# Editing an antibody against an HNH/Endo VII nuclease toxin

The surface this antibody covers is mostly loops, with short stretches of strand alongside. It is rich in small polar and acidic side chains and includes proline and an aromatic ring. It belongs to an HNH/Endo VII superfamily nuclease toxin from Eubacteriales, and the sequence may be just one domain of that protein.

Target: MKGYNSDYGGGGNGKAVNGEDYNGAGSKSVGRVDSVNITADVHSVPTTGEPNSVSKNYKDGKLDSERYYDGDGNAYLDIDYSDHGNPKTHPKVPHEHNIWFDNDGGFHRGRDKGINK

Starting antibody Fv: VH: EVQLQESGPSLVKPSQTLSLTCSVTGDSITSGPQSWIRKFPGNKLEYMGYISSRGRAYYHPSLKSRISITRDTSKNQHYLQLSSVTTEDTATYYCANGPMQYWGEGTLVTVSA VL: DIVLTQSPATLSVTPGDSVSLSCRASQSKEINVHWYQQKSHESPRLLIKYNSKLASGIPSRFSGSGSGTDFTLSINSVETEDFGMYFCQQNSGVKFTFGGGTKLEIK

Backbone model:
């Protein structure tokens, strides 16, 4: 994605198996990453994606979040790098959310929590 | 290279349970999703369901009451059971590995009295 | 459930023609569309994943586009080996559905 600024709020230095860069915030919750996808200014990020990948989601040229997909292509972790313009209504960034699917395939995103270092 | 092969009966009577096996070589069935798909006469495909890398099964809602997908990781096989079949279940059945990147050759199952 | 409607049902073309196959979703949700080819007596073959990404080993004359409810598979300069059935498929979470298919046949 030419023309976008580098990572926002990042101190991470994650590198996918194919050599592409992502942030990860140093989180131990991040599993295998084979490839990186980039999206910008989307309304919502898909709940499924390429197996063992991360989607780097930009807003206004800045890294807003990363969504991690497991070997089944299911999202399992979000890392937010943006305070969404109002840090008083959002916890300290970066933070992470666990993601899971229930028995009927319902999508669930847990509450924010500090990066699992 | 990943190879998949379906096996099971080619003829099943109405009201019986259709049981198929997918044998996988070249990769572990725990490395990604393992799916079942069928093709009806008239070239219509239906995604039936899958078993996840962690062993959880997810099913198409129209089949949920009569489908079961299970696996045996020591044999590197996964299994389809479809109960209470009717002639409308006549189809070619495929198994697929990963995000449906690798497919078996398919096996025709006819449901007939 | 999301229904995928493919059109046209049959498309008759001469090798060398460029064509577009349509897939329309009944709902605009967080979906990705994947495209498969199935030739006579063969298993389906993945062509395009995640709306627009070319699958490994697939010739560059195939391309995909679209978002929301409207998705397109394009074939630039159809070759004789391209005749067969084409299916779109979506996943919304863990629920997967296929379109009804388009038959690409020689005129």
């Amino acid at each position: 994605m030419k023309g976008y600024n580098s990572d926002y709020g990042g101190g991470g230095n994650g590198k996918a198996v194919n050599g592409e860069d992502y942030n990860g915030a140093g989180s131990k919750s991040v599993g295998r990453v084979d490839s990186v996808n980039i999206t910008a200014d989307v309304h919502s990020v898909p709940t499924t994606g390429e197996p063992n990948s991360v989607s780097k989601n930009y807003k206004d040229g800045k890294l807003d979040s990363e969504r991690y997909y497991d070997g089944d292509g299911n999202a399992y972790l979000d890392i937010d790098y943006s305070d969404h313009g109002n840090p008083k209504t959002h916890p300290k960034v970066p933070h992470e959310h666990n993601i899971w699917f229930d028995n009927d395939g319902g999508f669930h995103r847990g509450r924010d929590k500090g990066i699992n270092k | 290279e990943v190879q998949l092969q379906e096996s099971g009966p080619s003829l099943v009577k109405p009201s019986q349970t259709l049981s198929l096996t997918c044998s996988v070589t070249g990769d572990s069935i725990t490395s990604g999703p393992q799916s079942w798909i069928r093709k009806f006469p008239g070239n219509k495909l239906e995604y039936m369901g899958y078993i996840s890398s962690r062993g959880r099964a997810y099913y198409h809602p129209s089949l949920k009451s009569r489908i079961s997908i299970t696996r045996d990781t020591s044999k590197n096989q996964h299994y389809l059971q479809l109960s209470s079949v009717t002639t409308e279940d006549t189809a070619t059945y495929y198994c697929a590995n990963g995000p449906m990147q690798y497919w078996g050759e398919g096996t025709l199952v006819t449901v007939s009295a | 459930d999301i229904v995928l409607t493919q059109s046209p049902a049959t498309l008759s073309v001469t090798p060398g023609d460029s064509v577009s196959l349509s897939c329309r979703a009944s709902q605009s949700k967080e979906i990705n569309v994947h495209w498969y080819q199935q030739k006579s007596h063969e298993s389906p073959r993945l062509l395009i994943k995640y709306n627009s990404k070319l699958a490994s080993g697939i010739p560059s004359r195939f391309s995909g586009s679209g978002s929301g409810t409207d998705f397109t598979l394009s074939i630039n300069s159809v070759e004789t080996e391209d005749f067969g059935m084409y299916f779109c498929q979506q996943n919304s979470g863990v629920k997967f559905t296929f379109g009804g298919g388009t038959k690409l046949e020689i005129k």

All structures and binding outcomes here are predictions from modelled interfaces, and none is a measurement. HC and LC mark the antibody's heavy and light chains, and residues without either label belong to the target. Numbering runs sequentially along each chain, without a standard antibody scheme. Each trial is compared with the working design, the best so far.

Trial 1. Three edits go in together: HC tyrosine 50 to phenylalanine and HC tyrosine 58 to histidine in CDR-H2, and LC glycine 93 to arginine in CDR-L3. Predicted affinity decreases. Beforehand, HC Tyr50 grazes Asn74, HC Tyr58 brushes Asp102 and Asn103, and LC Gly93 lies lightly against Thr47, Thr48 and Phe101. The variant has no reliable pose, so its contacts are unknown and no single edit can be blamed.

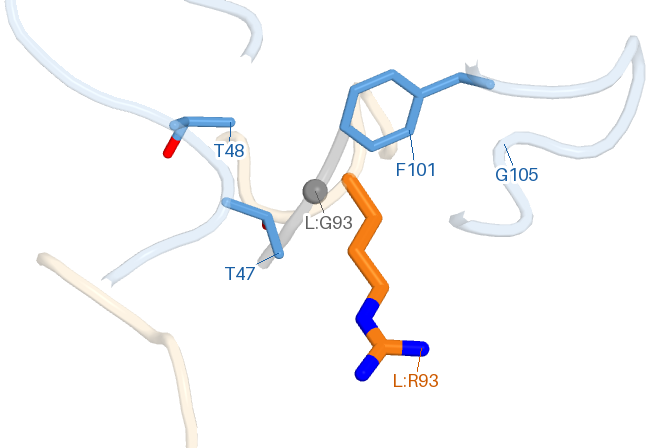
LC glycine 93 to arginine near Thr47, Thr48, Phe101 and Gly105, with old side chains in gray, new ones in orange and target residues in blue. Throughout, dashed lines are the polar contacts of just the one model drawn; the text counts only contacts that most of the models share.

Trial 2. Changing HC serine 53 to tyrosine in CDR-H2, with LC glycine 93 to asparagine and LC valine 94 to glycine in CDR-L3, is predicted to impair binding. HC Ser53 hydrogen bonds to Asp72 through both backbone and side chain, while LC Val94 skims Asn74, Phe101 and Gly105. The edited complex cannot be placed with confidence. A bulky ring may disrupt the Asp72 bonds, though the accompanying edits could also matter.

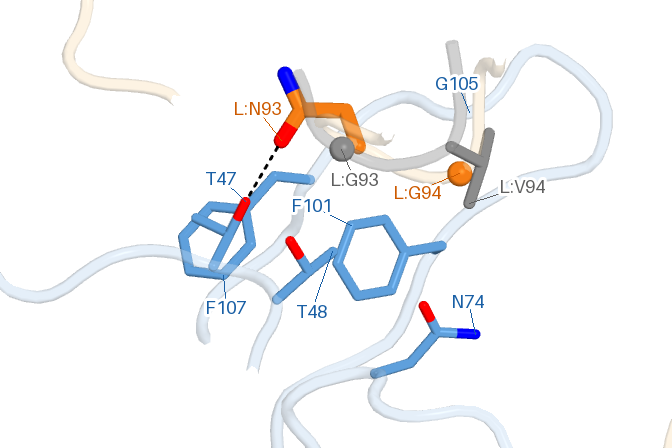
LC glycine 93 to asparagine and LC valine 94 to glycine, with Thr47, Thr48, Asn74 and Phe101.

Trial 3. With LC asparagine 32 to glutamate in CDR-L1, the modelled interaction gets weaker. The asparagine sits at the edge of Pro46 and Thr48, and the glutamate yields no trustworthy pose. A longer, charged side chain may be hard to accommodate against this uncharged stretch of loop.

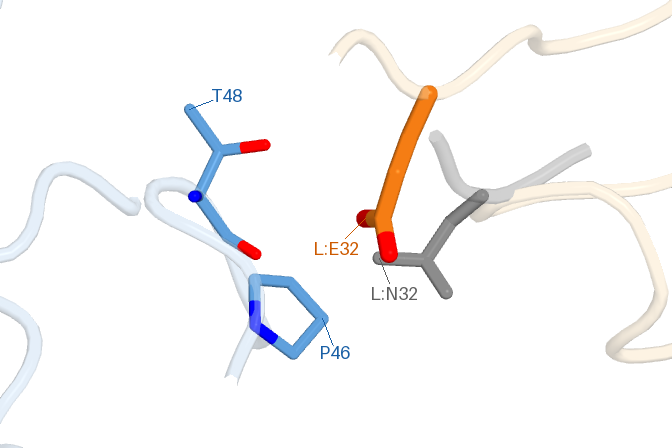
LC asparagine 32 to glutamate beside Pro46 and Thr48.

Trial 4. The edit is HC glycine 32 to leucine in CDR-H1, and predicted affinity decreases. The glycine makes glancing contact with Gly71 and Asp72, while the leucine variant's placement is uncertain. There may be little room for a side chain here, or the antibody loop may need glycine's backbone freedom.

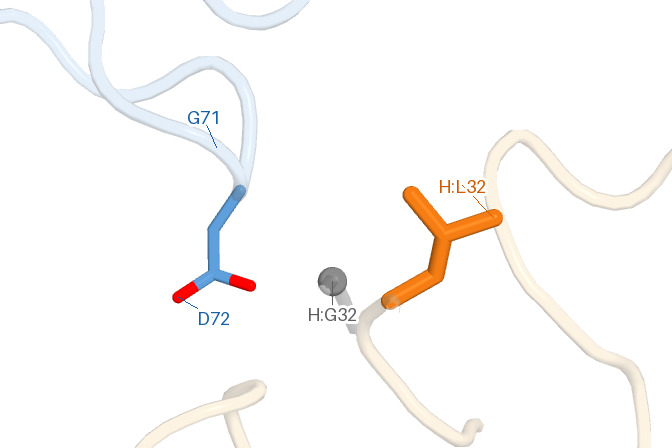
HC glycine 32 to leucine next to Gly71 and Asp72.

Trial 5. This trial combines HC arginine 54 to asparagine in CDR-H2, HC proline 99 to glycine in CDR-H3 and LC glutamate 30 to glutamine in CDR-L1. The modelled interaction gets weaker. HC Arg54 and HC Pro99 only graze Asp70 and Pro51, respectively, while LC Glu30 rests against Ser44 and Pro46. With no dependable new pose, the contacts leave the loss unexplained.

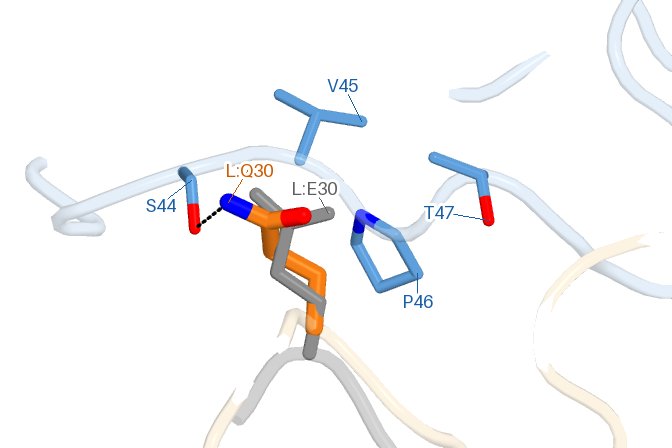
LC glutamate 30 to glutamine alongside Ser44, Val45, Pro46 and Thr47.

Trial 6. On its own, LC glutamate 30 to serine is predicted to improve binding. Where glutamate simply leans on Ser44 and Pro46, serine keeps the Pro46 packing and hydrogen bonds to Ser44 and the backbone of Val45. A short, neutral side chain probably lets CDR-L1 settle closer to this loop. The working design now carries LC Ser30.

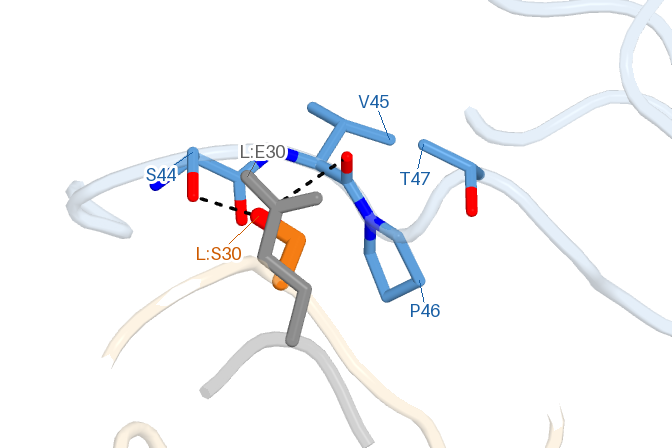
LC glutamate 30 to serine alongside Ser44, Val45, Pro46 and Thr47.

Trial 7. Changing LC asparagine 32 to arginine makes the modelled interaction much weaker. In the working design, this asparagine packs against Pro46 and hydrogen bonds to the Thr48 backbone. Arginine gives no credible pose. Since longer side chains of either charge fare poorly, the position seems to suit a compact, neutral amide.

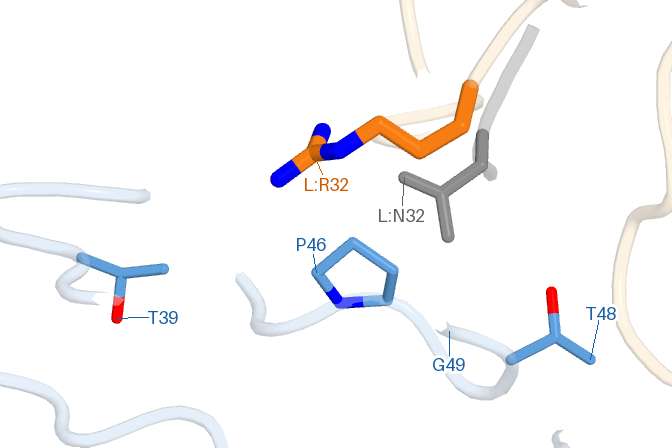
LC asparagine 32 to arginine among Thr39, Pro46, Thr48 and Gly49.

Trial 8. When CDR-L2 takes the edit LC tyrosine 50 to tryptophan, predicted affinity decreases. Tyrosine lies across Gly49 and Glu50 and hydrogen bonds to the Gly49 backbone. The tryptophan complex is too uncertain to read, but a larger ring without the hydroxyl may be unable to combine packing and bonding in the same way.

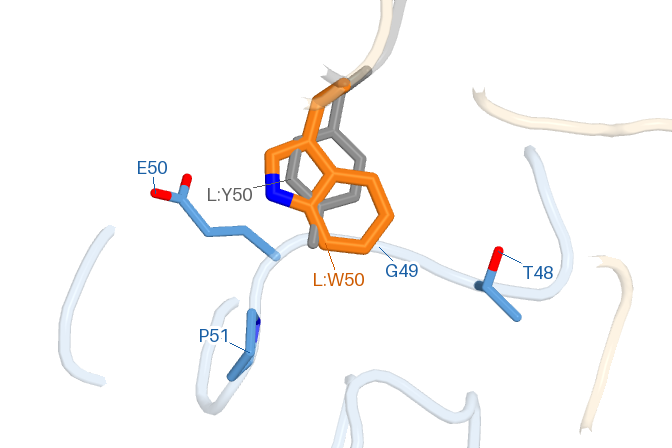
LC tyrosine 50 to tryptophan near Thr48, Gly49, Glu50 and Pro51.

Trial 9. The edits are HC glycine 98 to arginine in CDR-H3, LC glycine 93 to asparagine and LC valine 94 to leucine, and predicted affinity increases. LC Asn93 keeps glycine's backbone hydrogen bond to Thr47 and adds one from its side chain. LC Leu94 retains valine's packing against Phe101 and Gly105 and also reaches Asn74. HC position 98 has no persistent target contact before or after. The extra polar bond and longer hydrophobic reach are plausible reasons, but no edit is isolated. All three enter the working design.

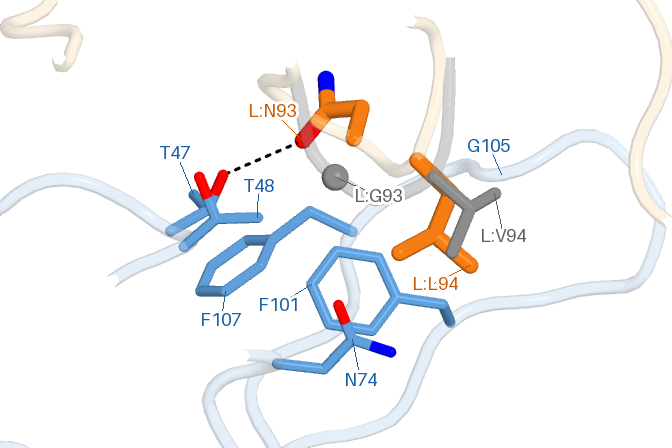
LC glycine 93 to asparagine and LC valine 94 to leucine, with Thr47, Asn74, Phe101 and Gly105.

Trial 10. Together, HC glycine 32 to phenylalanine, LC serine 30 to asparagine and LC leucine 94 to glycine are predicted to impair binding severely. HC Gly32 borders Gly71 and Asp72, LC Ser30 packs against Pro46 and now bonds to the Ser44 backbone, and LC Leu94 covers Asn74, Phe101 and Gly105. No convincing pose emerges. Crowding at the first two sites or lost packing at the third could be responsible.

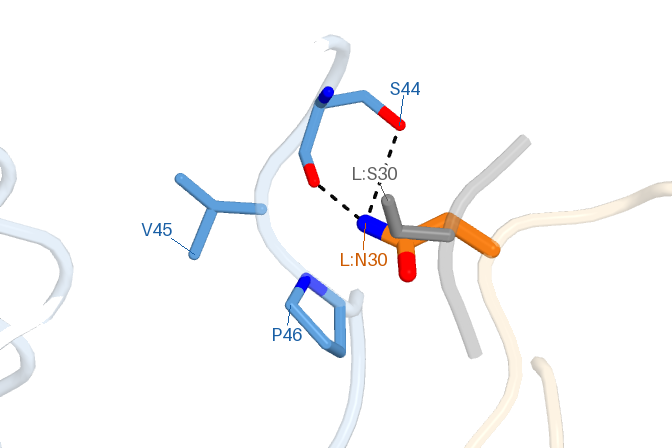
LC serine 30 to asparagine beside Ser44, Val45 and Pro46.

Trial 11. With LC serine 92 to lysine in CDR-L3, predicted affinity decreases sharply. Serine makes only slight contact with Thr47 and Thr48, and the lysine variant cannot be positioned reliably. A long, charged chain may not fit beside these threonines, which suggests that a lightly touching residue can still have little space around it.

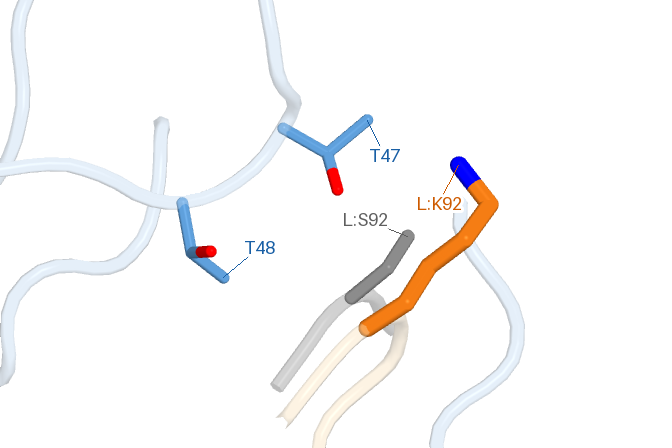
LC serine 92 to lysine next to Thr47 and Thr48.

Trial 12. Switching LC lysine 53 to glycine in CDR-L2 is predicted to impair binding. Lysine hydrogen bonds to Asn37 and forms a salt bridge with Glu50, whereas glycine holds no lasting contact. LC Lys49 takes up a salt bridge with Glu50, but LC Asn93 loses its backbone bond to Thr47. The substitute charge pairing apparently does not make up for what is lost.

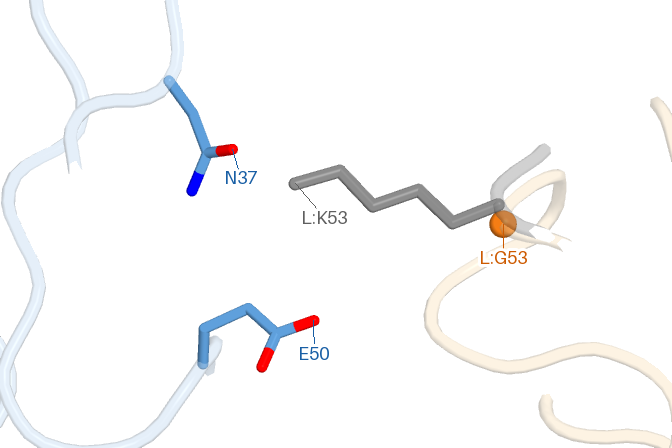
LC lysine 53 to glycine with Asn37 and Glu50.

Trial 13. After LC lysine 29 to valine in CDR-L1, the modelled interaction gets much stronger. Lysine grazes Ser44 and valine merely grazes Pro46, so direct contact explains little, but the whole pose shifts. LC Ile31 now packs against Asn37, and LC Ser92 packs against Pro46 and forms a backbone-to-backbone hydrogen bond with Thr47. Meanwhile LC Ser30 loses its bond to Ser44, and LC Asn93 loses its bonds to Thr47. The compact, branched valine may act indirectly by reshaping CDR-L1. It joins the working design.

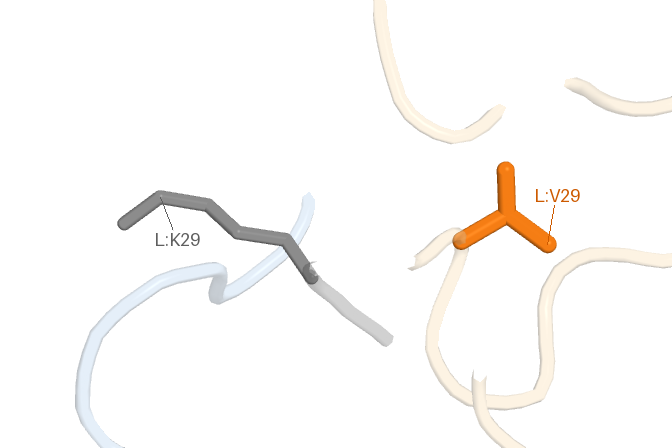
LC lysine 29 to valine, with the unedited binder overlaid on the edited pose and no target residue close enough to draw.

Trial 14. Changing LC asparagine 91 to aspartate in CDR-L3 leaves predicted affinity about the same. Both residues hydrogen bond to Thr48 through their own backbone, which probably explains why a similarly sized side chain is tolerated. LC Asn93 gains a backbone bond to Thr48 without evident benefit. The working design keeps LC Asn91.

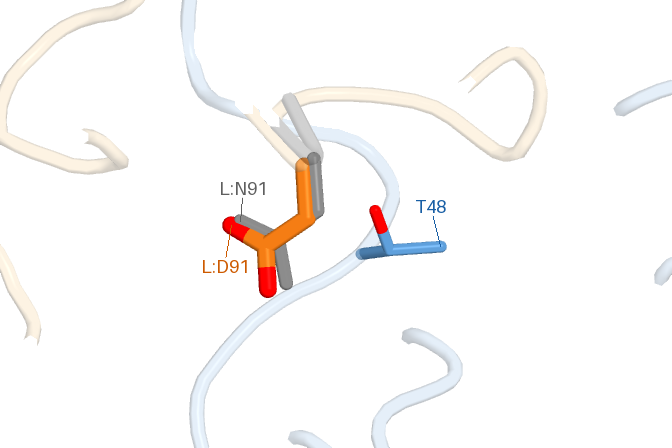
LC asparagine 91 to aspartate beside Thr48.

Trial 15. With LC isoleucine 31 to serine in CDR-L1, the modelled interaction is essentially unchanged. Isoleucine rests against Asn37, while serine makes no consistent target contact. That packing therefore seems dispensable, and is unlikely to be the main source of the gain in trial 13. The working design keeps LC Ile31.

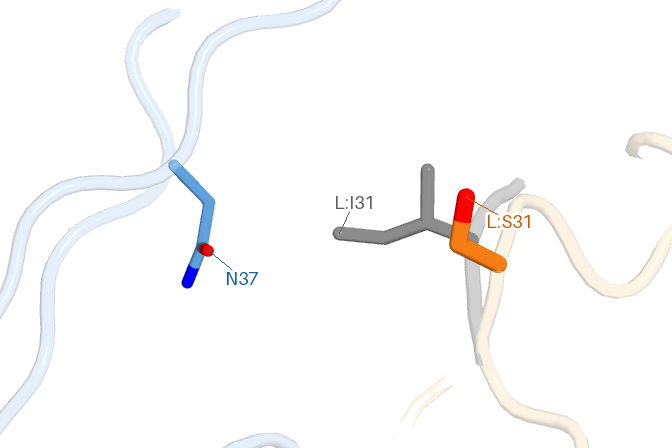
LC isoleucine 31 to serine near Asn37.

Trial 16. The combination of HC glycine 32 to tyrosine, LC valine 29 to phenylalanine and LC tyrosine 50 to asparagine makes predicted affinity decrease steeply. HC Gly32 and LC Val29 lightly touch Asp72 and Pro46, respectively, while LC Tyr50 packs against Gly49 and Glu50 and bonds to both backbones. The variant's pose is unresolved. Losing that tyrosine is a plausible cause, but so is adding a ring at either of the other sites.

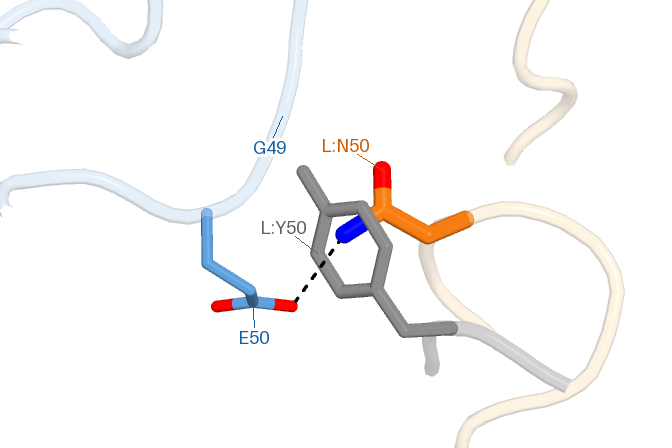
LC tyrosine 50 to asparagine with Gly49 and Glu50.

Trial 17. Three edits, LC serine 30 to alanine, LC asparagine 93 to glycine and LC leucine 94 to valine, are predicted to impair binding. LC Ala30 packs against Pro46 just as serine does. LC Gly93 makes a backbone bond to Thr48, where asparagine only brushes Thr47 and Thr48. LC Leu94 covers Thr48, Phe101 and Gly105, but valine reaches only Phe101. This smaller footprint is the most visible explanation, although the edits are not separated.

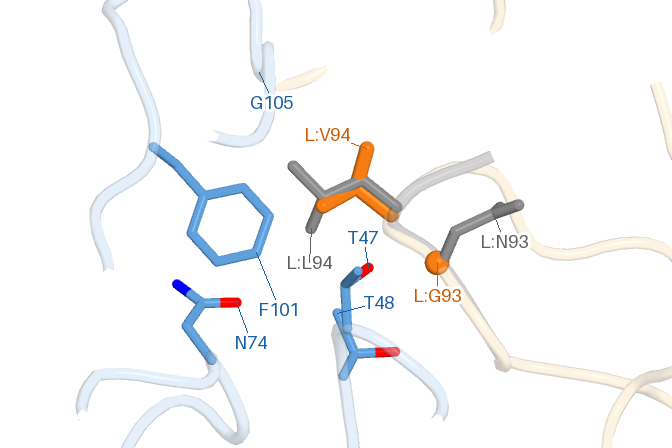
LC leucine 94 to valine and LC asparagine 93 to glycine, with Thr47, Thr48, Phe101 and Gly105.

The best design overall comes from trial 13. It carries HC Arg98 and LC Val29, Ser30, Asn93 and Leu94, has a confidently modelled interface, and is predicted to bind far more strongly than the starting antibody.

Final design: VH: EVQLQESGPSLVKPSQTLSLTCSVTGDSITSGPQSWIRKFPGNKLEYMGYISSRGRAYYHPSLKSRISITRDTSKNQHYLQLSSVTTEDTATYYCANRPMQYWGEGTLVTVSA VL: DIVLTQSPATLSVTPGDSVSLSCRASQSVSINVHWYQQKSHESPRLLIKYNSKLASGIPSRFSGSGSGTDFTLSINSVETEDFGMYFCQQNSNLKFTFGGGTKLEIK

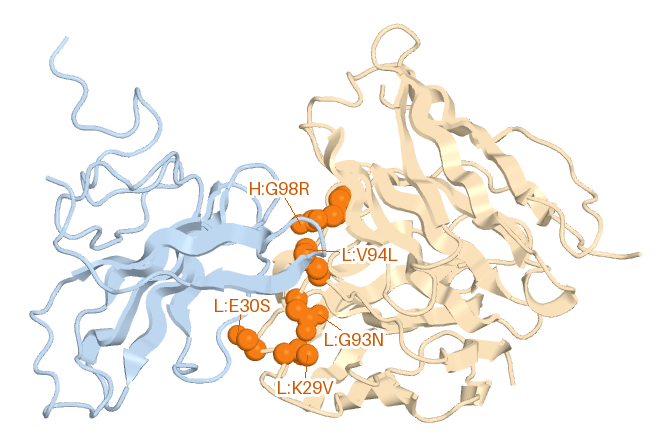
The final complex, with the target in pale blue, the binder in pale orange and side chains that differ from the start as orange spheres.

The predictions favor a binder that fits closely along the target loop from Pro46 to Glu50. Compact residues suit its first part: LC Ser30, Asn32 and Ser92 pack against Pro46, while LC Asn32, Asn91 and Ser92 hydrogen bond with Thr47 or Thr48, largely through backbone groups. Farther along, the models prefer tyrosine at LC 50, covering Gly49 and Glu50, and lysine at LC 53, linking Asn37 and Glu50. Valine is favored over lysine at LC 29, apparently for its effect on the pose. Leucine at LC 94 spans Thr48, Phe101 and Gly105, though its benefit is seen only alongside other edits.

On the heavy chain, HC Pro33 and Ser53 meet Asp72, HC Arg56 bonds to the Phe101 backbone, HC Tyr58 lies against Gly105, and framework HC Lys64 pairs with Asp104. None of these is tested by a lone edit.

The predictions argue against long, charged side chains at LC 32 and LC 92, bulk at HC 32, and replacing LC Tyr50 or LC Lys53. They leave some freedom at LC 31 and LC 91. Overall, they favor small polar residues along the target's exposed backbone, a positive charge placed at Glu50 and hydrophobic reach toward Phe101.